The target was a 1,4-dihydroxy-2-naphthoyl-CoA hydrolase from Pirellulaceae, or possibly one domain of it. The site lay mostly on β-strands, where a largely nonpolar patch was bordered by polar side chains and exposed backbone.

Target sequence: MTNSSFPIVSDGSDEPSEPSFVTKRRVEFRDTDAAGIVHFSAFFPMMESAEHAFLRASGLSVMQEQESGGSLTWPRVAASCDYLSAARFEDVLQIALFVDHLGTKSVRYRFEFSRDGQPIAVGKLTAVCCHFLAGKLTSVVIPDSVREAISTPVRDS

Starting sequence of the 92-residue minibinder: GEEEEEIEELLEELDELEEEIRSTDDEFDVFEDGFDVFLNLVNGTLKLPEAARYWAAYQRYASNLSTPEGRQARAQFLAAIAAIKAELRRQQ

Computed backbone of the complex, before any changes:
């Protein structure tokens, strides 16, 4: 039994069951309403922070300067979150990041939020690999080194 | 001139995207190509208010890949493409 059936290029039927990255985040006052319950919109910044942490742990950055000039960047073209259970001020959320699809120019992340094993929310972000130069975005094929890094599970450091 | 040439190139790209949407099962190819078209619409010199409708429909399509809501999102995306094509033809 092995996790070698983790399909990067296939879609639909074989989304990964093991995360590429796991991190934790304490619910802060700014994430909550007056009753101390996490506001639904607070999950989106948490997803972005977890993605950034994953990229850093993989040796990448959100804006990667290129030797040829400009930067490699990841505009968000889609985001969603399904809310399953309430989270409260001072909860420590585990955030598990999965790479659900890695296309020629795009990546789709799934974020599973939990508290002590209890599901809290499931978020998704889709981004396109772009070169940013002189104020102009152009989509590009994901460079091989970046593709390999994103395809490799990594520990929070 | 340059505007007429830009219009012709965009119309061809939009025609190709429509054909792709109708003929392929690979929603991720459509998704990536749809973003390329959006970048061409906004990187160009034309004033296209319909680009906002395109972007909204594109994002809805991209958010519903592999879901039951995807059929409606696809239809709305095709409608947004048609609207841009109509506007481009009016500017010719």
């Amino acid at each position: 039994m092995t996790n070698s059936s983790f399909p990067i290029v296939s879609d639909g039927s074989d989304e990964p069951s093991e995360p590429s990255f796991v991190t934790k985040r304490r619910v802060e006052f700014r994430d909550t309403d007056a009753a101390g319950i996490v506001h639904f919109s607070a999950f989106f910044p948490m997803m972005e922070s977890a993605e950034h942490a994953f990229l850093r742990a993989s040796g990448l950055s959100v804006m990667q300067e290129q030797e040829s000039g400009g930067s490699l960047t990841w505009p968000r073209v889609a985001a969603s979150c399904d809310y399953l259970s309430a989270a409260r001020f001072e909860d420590v959320l585990q955030i598990a990041l999965f790479v659900d699809h890695l296309g020629t120019k795009s990546v789709r992340y799934r974020f599973e939020f939990s508290r002590d094993g209890q599901p809290i929310a499931v978020g998704k972000l889709t981004a396109v690999c772009c070169h940013f130069l002189a104020g102009k975005l152009t989509s590009v094929v994901i460079p091989d080194s970046v593709r390999e890094a994103i395809s490799t599970p990594v520990r929070d450091s | 001139g340059e505007e007429e040439e830009e219009i012709e190139e965009l119309l061809e790209e939009l025609d190709e995207l429509e054909e792709e949407i109708r003929s392929t099962d690979d929603e991720f190819d459509v998704f990536e190509d749809g973003f390329d078209v959006f970048l061409n619409l906004v990187n160009g010199t034309l004033k296209l208010p319909e680009a906002a409708r395109y972007w909204a429909a594109y994002q809805r399509y991209a958010s519903n890949l592999s879901t039951p809501e995807g059929r409606q999102a696809r239809a709305q995306f095709l409608a947004a493409i048609a609207a841009i094509k109509a506007e481009l033809r009016r500017q010719q």

All structures and binding effects described here were computed, not measured in a laboratory.

The binder's second helix supplied most of the starting interface, with Phe31 and Phe35 resting on the target's Val77, Val128 and their neighbours. Each variant was made from, and compared with, the best design so far, called the parent sequence.

## Variant 1: Phe28→Trp

Phe28, in the binder's second helix, rested against the target's His101. With Phe28→Trp, predicted binding rose above that of the parent sequence, and the mutation was carried forward. Tryptophan kept the histidine contact and also reached the target's Arg108 and Thr126, while binder Gln59 gained a hydrogen bond to the backbone of target Val77. The broader indole ring probably covered surface that a phenyl ring could not span.

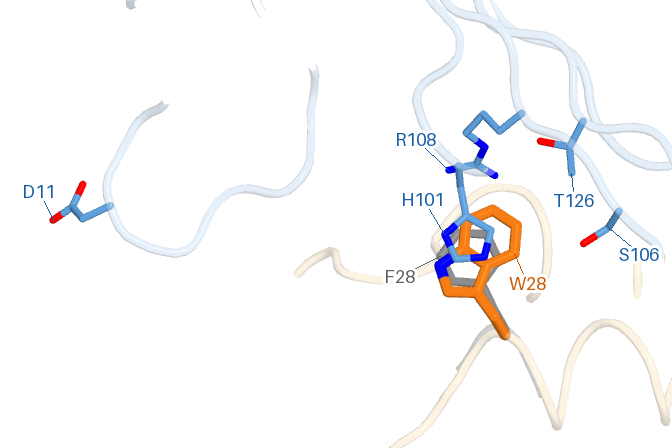
Phe28→Trp near target His101, Arg108 and Thr126, with the old side chain gray, the new one orange and target residues blue. Here and below, any dashes link polar atoms that lie close in one sampled model; a bond that most other predictions lack is treated as absent in the text.

## Variant 2: Trp28→Lys + Asn43→Asp

Trp28 lay against the target's His101, Arg108 and Thr126. Asn43, further along the same helix, touched target Lys136 and hydrogen-bonded to the backbone of Leu137. Predicted affinity fell far below that of the parent sequence. Lys28 retained only His101, Asp43 lost the hydrogen bond, and the binder's Phe31 and Leu39 each lost some packing, although its Asp29 gained a hydrogen bond to His101. Either mutation could have been responsible: lysine brought positive charge near Arg108, and aspartate lacked asparagine's hydrogen-bond donor.

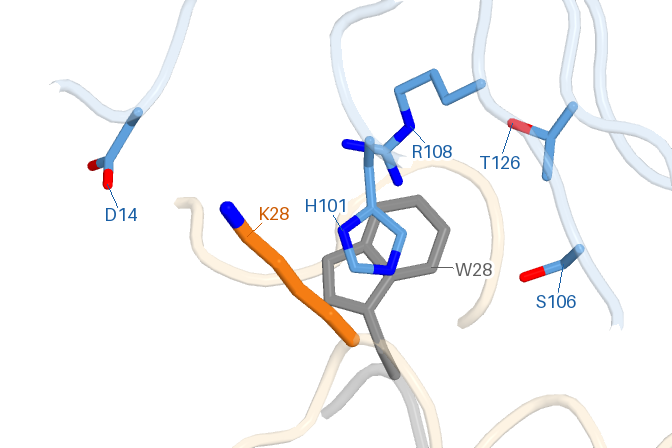
Trp28→Lys near target His101, Arg108 and Thr126.

## Variant 3: Trp28→Phe + Ser63→Gly

This pair replaced the indole at position 28 and Ser63 of the third helix, which only grazed the target's Ala78 and Arg108. The modelled variant engaged the target about as strongly as the parent sequence, which was retained. Phe28 again packed only on His101, Gly63 remained marginal, and binder Leu39 lost contact with target Ser139. Tryptophan's earlier advantage may have been modest, or glycine may have offset its removal.

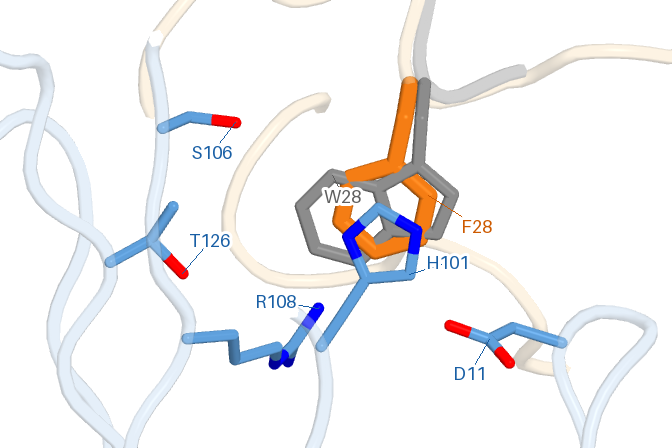
Trp28→Phe near target His101, Arg108 and Thr126.

## Variant 4: Phe31→Leu + Glu32→Leu + Asp36→Thr

All three positions lay in the second helix. Phe31 covered the target's Val77, Ser106, Thr126 and Val128; Glu32 hydrogen-bonded to the target backbone from Thr104 to Ser106 and to the Ser106 side chain; Asp36 formed a salt bridge with target Lys105 and a hydrogen bond with Ser139. The predicted grip loosened severely, and the binder could not be placed with confidence. New contacts were therefore unknown, but losing an aromatic ring together with a carboxylate's hydrogen bonds was a plausible cause.

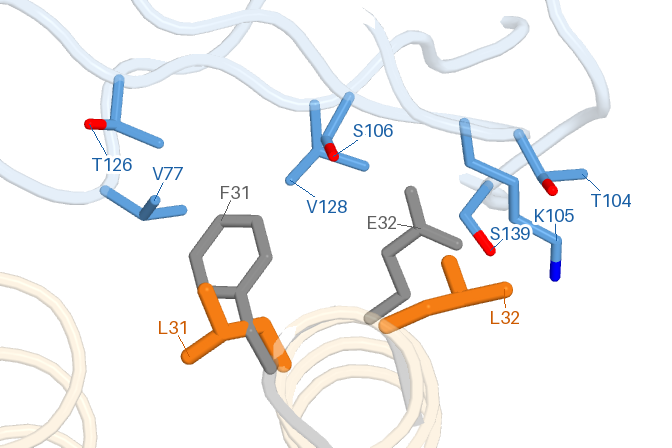
Phe31→Leu + Glu32→Leu, laid onto the earlier design's pose, near target Val77, Thr104, Lys105, Ser106 and Val128.

## Variant 5: Leu39→Phe + Ala62→Val + Leu65→Phe

Leu39 of the second helix lay along the target's Leu137, Thr138 and Ser139. Ala62, in the third helix, made a backbone hydrogen bond to target Arg108, which Leu65 in the following loop merely brushed. In the model, binding dropped far below that of the parent sequence. Phe39 kept only Leu137, Val62 kept its hydrogen bond and added packing on target Ala78 and Thr126, and Phe65 stayed peripheral. Binder Phe31 lost target Val128, and binder Asn43 lost its hydrogen bond, suggesting that the combined bulk had displaced the second helix.

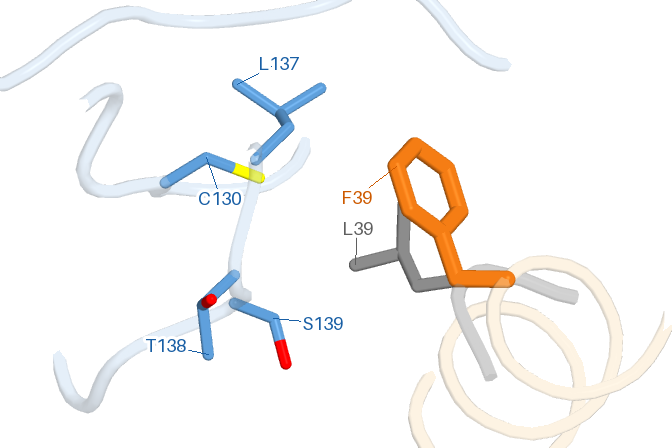
Leu39→Phe near target Leu137, Thr138 and Ser139.

## Variant 6: Asp36→Glu + Leu39→Ile

Asp36 linked the target's Lys105 and Ser139, and Leu39 packed along its Leu137 to Ser139. Computed affinity was diminished relative to the parent sequence. Glu36 preserved the salt bridge but not the hydrogen bond, and Ile39 touched only Leu137. Leucine's shape seemed to suit this strand better than β-branched isoleucine, although the two mutations were not separated.

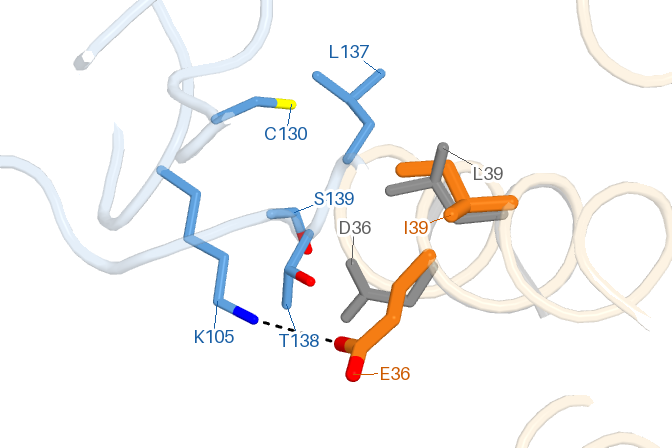
Asp36→Glu + Leu39→Ile near target Lys105, Leu137, Thr138 and Ser139.

## Variant 7: Trp55→Val + Gln59→Met

Both third-helix residues met the target's Val77, Trp55 by packing and Gln59 by a hydrogen bond to its backbone. The variant was predicted to engage the target more strongly than the parent sequence, and both mutations were carried forward. Val55 made no persistent contact, and Met59 only skimmed Val77. The contacts did not explain the gain.

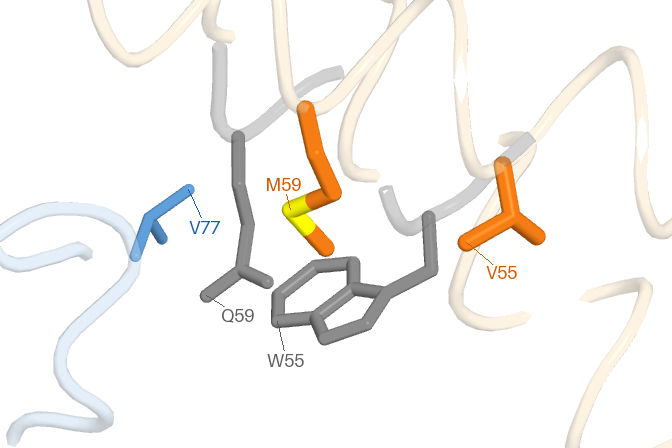
Trp55→Val + Gln59→Met near target Val77.

## Variant 8: Ala62→Leu

In the new parent sequence, Ala62 lightly touched the target's Val77 and Ala78. Ala62→Leu greatly loosened the modelled grip. Leucine packed on both residues, but binder Trp28 lost target Thr126, and binder Phe35 lost target Cys130. The larger side chain probably acted as a wedge, gaining local contact at the expense of the main helix.

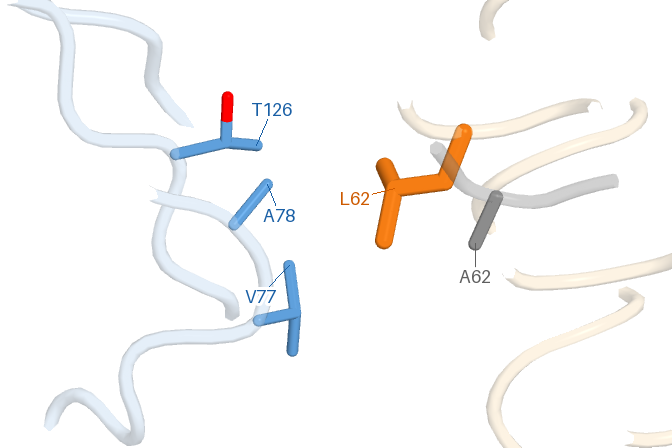
Ala62→Leu near target Val77, Ala78 and Thr126.

## Variant 9: Thr24→Ser

Thr24, in the loop before the second helix, had no lasting target contact. Predicted binding moved neither up nor down appreciably, and the parent sequence stood. Serine also stayed clear of the target, so the missing methyl group apparently mattered little.

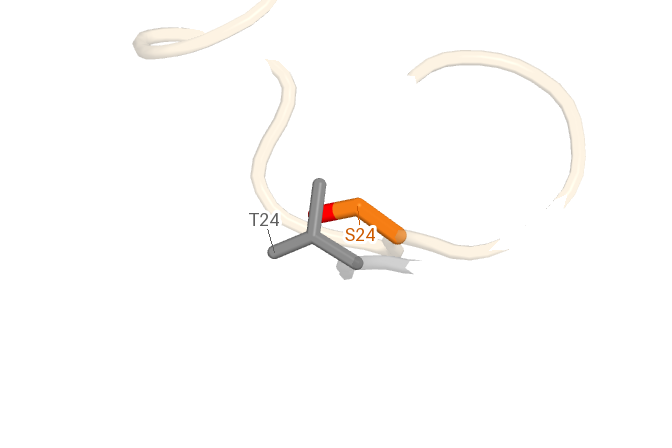
Thr24→Ser, with no target residue close enough to draw.

## Variant 10: Glu32→Asp + Tyr58→Trp + Ser63→Asn

Glu32 packed and hydrogen-bonded along the target's Thr104 to Ser106. In the third helix, Tyr58 rested on target Val77 and Ser63 grazed Ala78. Predicted affinity was much lower than for the parent sequence. Asp32 kept only the hydrogen bond to the Ser106 side chain, whereas Trp58 and Asn63 made much the same contacts as their predecessors, and binder Phe35 gained target Ser139. Aspartate, one methylene shorter, probably could not reach the backbone, though the other mutations may have contributed.

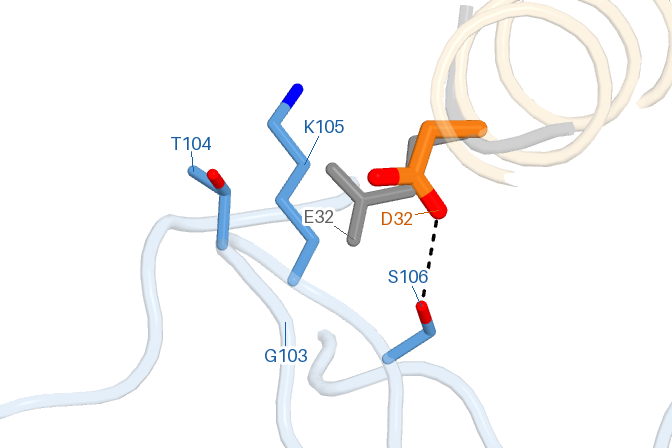
Glu32→Asp near target Thr104, Lys105 and Ser106.

## Variant 11: Ile21→Val

Ile21 lay in the first helix, off the interface. The Ile21→Val variant was computed to bind about as strongly as the parent sequence and was not adopted. Valine likewise made no lasting target contact.

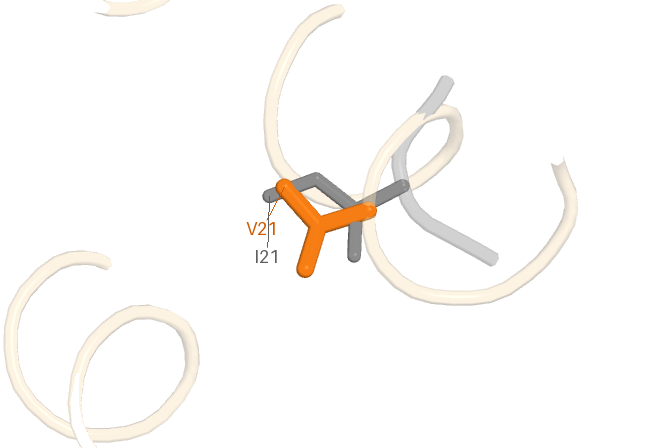
Ile21→Val, with no target residue within drawing range.

## Variant 12: Ile21→Val + Asp36→Ser + Ser63→Gln

Ile21 was off the interface, Asp36 paired with the target's Lys105 and Ser139, and Ser63 scarcely reached its Ala78. The predicted grip tightened, and this variant became the parent sequence. Gln63 formed a hydrogen bond to the backbone of target Ala79. Ser36 gave up the salt bridge and only brushed Ser139, and binder Phe35 lost target Cys130.

Since Ile21→Val alone had been neutral, the gain probably came from one or both of the other mutations. Glutamine could reach a backbone group that serine, glycine and asparagine had not, and the salt bridge may have been worth little once the cost of desolvating its charges was paid.

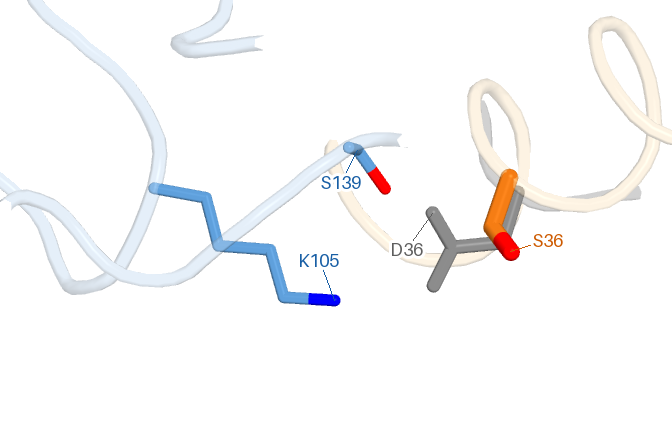
Asp36→Ser near target Lys105 and Ser139.

## Variant 13: Glu4→Gln + Asp25→Thr

Neither Glu4 in the first helix nor Asp25 in the following loop held any steady contact with the target. Modelled binding stayed level with the parent sequence, which was kept. Both replacements remained off the interface, where removing negative charge seemed unimportant.

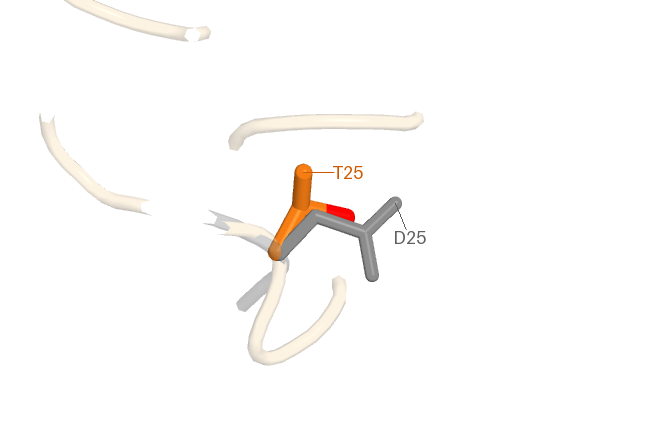
Asp25→Thr, with no target residue near enough to show.

## Variant 14: Ser23→Thr + Thr24→Ser

Ser23, at the end of the first helix, and the adjacent Thr24 both lay clear of the target. Predicted affinity was essentially retained, and the parent sequence remained. The exchange of these similar hydroxyl side chains created no contact.

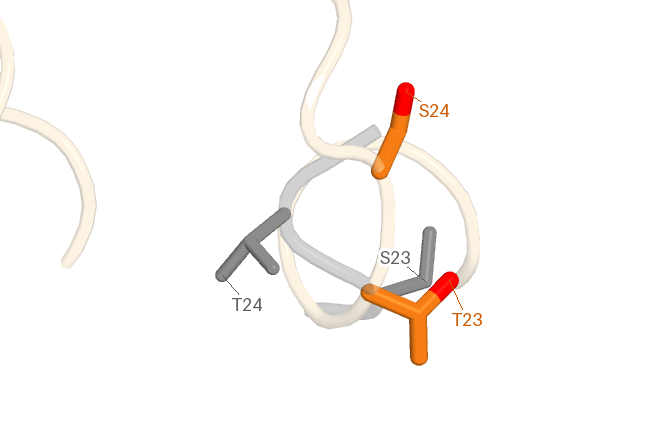
Ser23→Thr + Thr24→Ser, with no target residue close enough to draw.

## Variant 15: Asp25→Thr

The noncontacting loop residue Asp25 was here mutated alone. The variant was predicted to engage the target about as strongly as the parent sequence and was set aside. As before, threonine found no partner on the target.

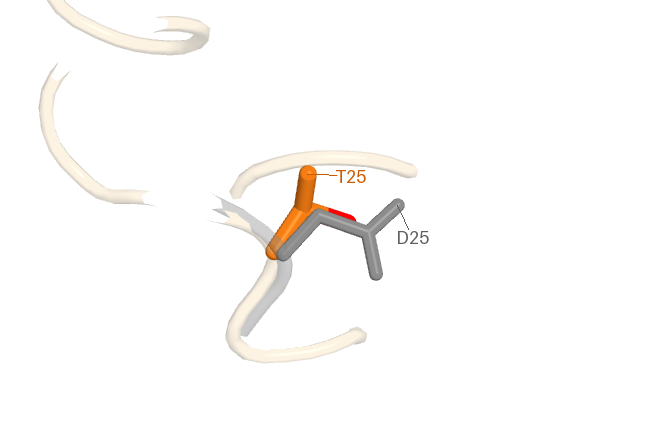
Asp25→Thr, with no target residue in range.

## Variant 16: Trp28→Met + Asn43→Tyr

Trp28 by now covered the target's His101, Ser106, Arg108 and Thr126, while Asn43 still met its Lys136 and the Leu137 backbone. The computed grip became far looser than that of the parent sequence. Met28 retained only His101, and binder Leu65 lost a backbone hydrogen bond to Arg108, although binder Gln63 gained packing on target Ala78. Tyr43 preserved asparagine's contacts and added packing on Leu137. Loss of the aromatic ring at position 28 was thus the likelier cause, though it was not isolated.

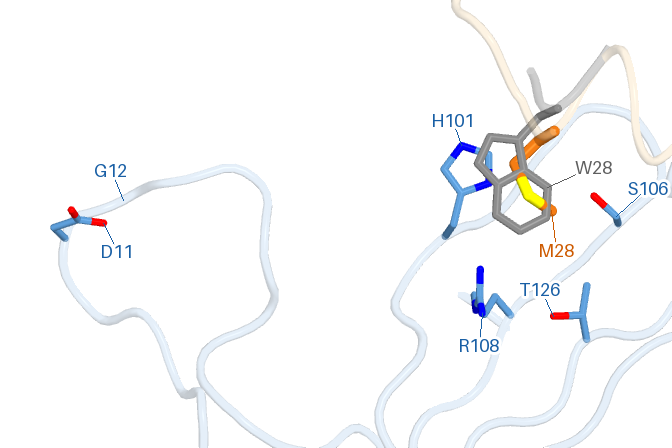
Trp28→Met near target His101, Ser106, Arg108 and Thr126.

## Variant 17: Gln72→Glu

Gln72, in the fourth helix, made no persistent target contact. Predicted binding stayed about where it was, and the parent sequence was kept. Glutamate also lay off the interface, which probably made its charge immaterial.

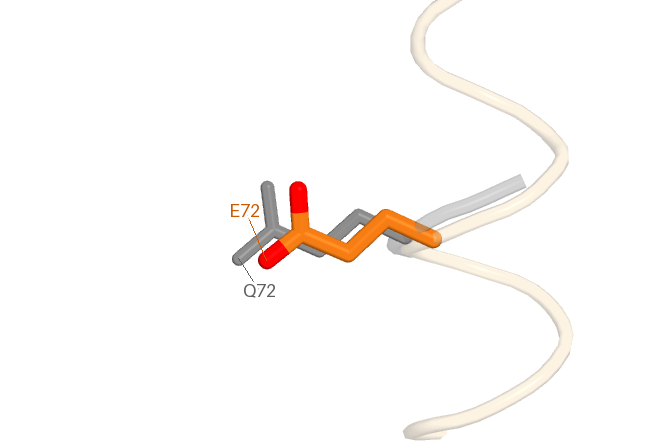
Gln72→Glu, with no target residue close enough to show.

## The resulting design and the target's preferences

The best design was variant 12, which carried Ile21→Val + Phe28→Trp + Asp36→Ser + Trp55→Val + Gln59→Met + Ser63→Gln. It was predicted to bind far better than the starting design, with a confidently modelled interface.

Final sequence: GEEEEEIEELLEELDELEEEVRSTDDEWDVFEDGFSVFLNLVNGTLKLPEAARYVAAYMRYAQNLSTPEGRQARAQFLAAIAAIKAELRRQQ

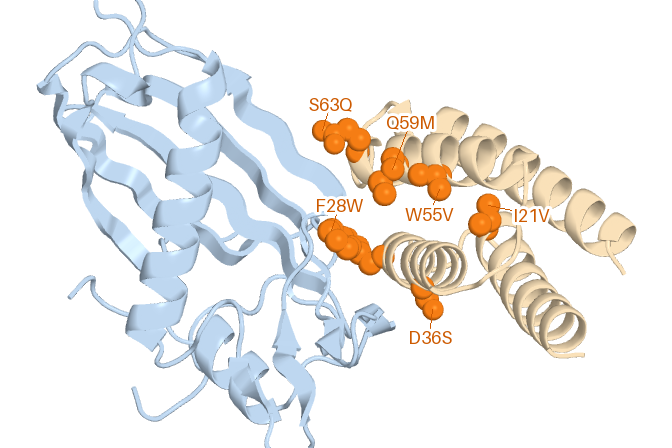
The final complex, with the target pale blue, the binder pale orange and side chains that differ from the start as orange spheres.

The predictions favored an aromatic residue at binder position 28, preferably tryptophan, against the target's His101, Ser106, Arg108 and Thr126. The binder's Phe31, Phe35 and Tyr58 covered the nonpolar patch around target Val77, and its Leu39 fitted along target Leu137 to Ser139. Around this core, the favored designs made hydrogen bonds to the target's backbone: Glu32 to Thr104 through Ser106, Asn43 to Leu137 and Gln63 to Ala79. The salt bridge from position 36 and the tryptophan at 55 were dispensable, and the mutations tried in the first helix, its following loop and the fourth helix made little difference by themselves.

The clearest thing to avoid was bulk at binder position 62, where leucine alone sharply weakened predicted binding. On evidence from combined mutations, the predictions also disfavored lysine or methionine at 28, leucine at 31, a shorter or nonpolar residue at 32, phenylalanine or isoleucine at 39, and aspartate at 43.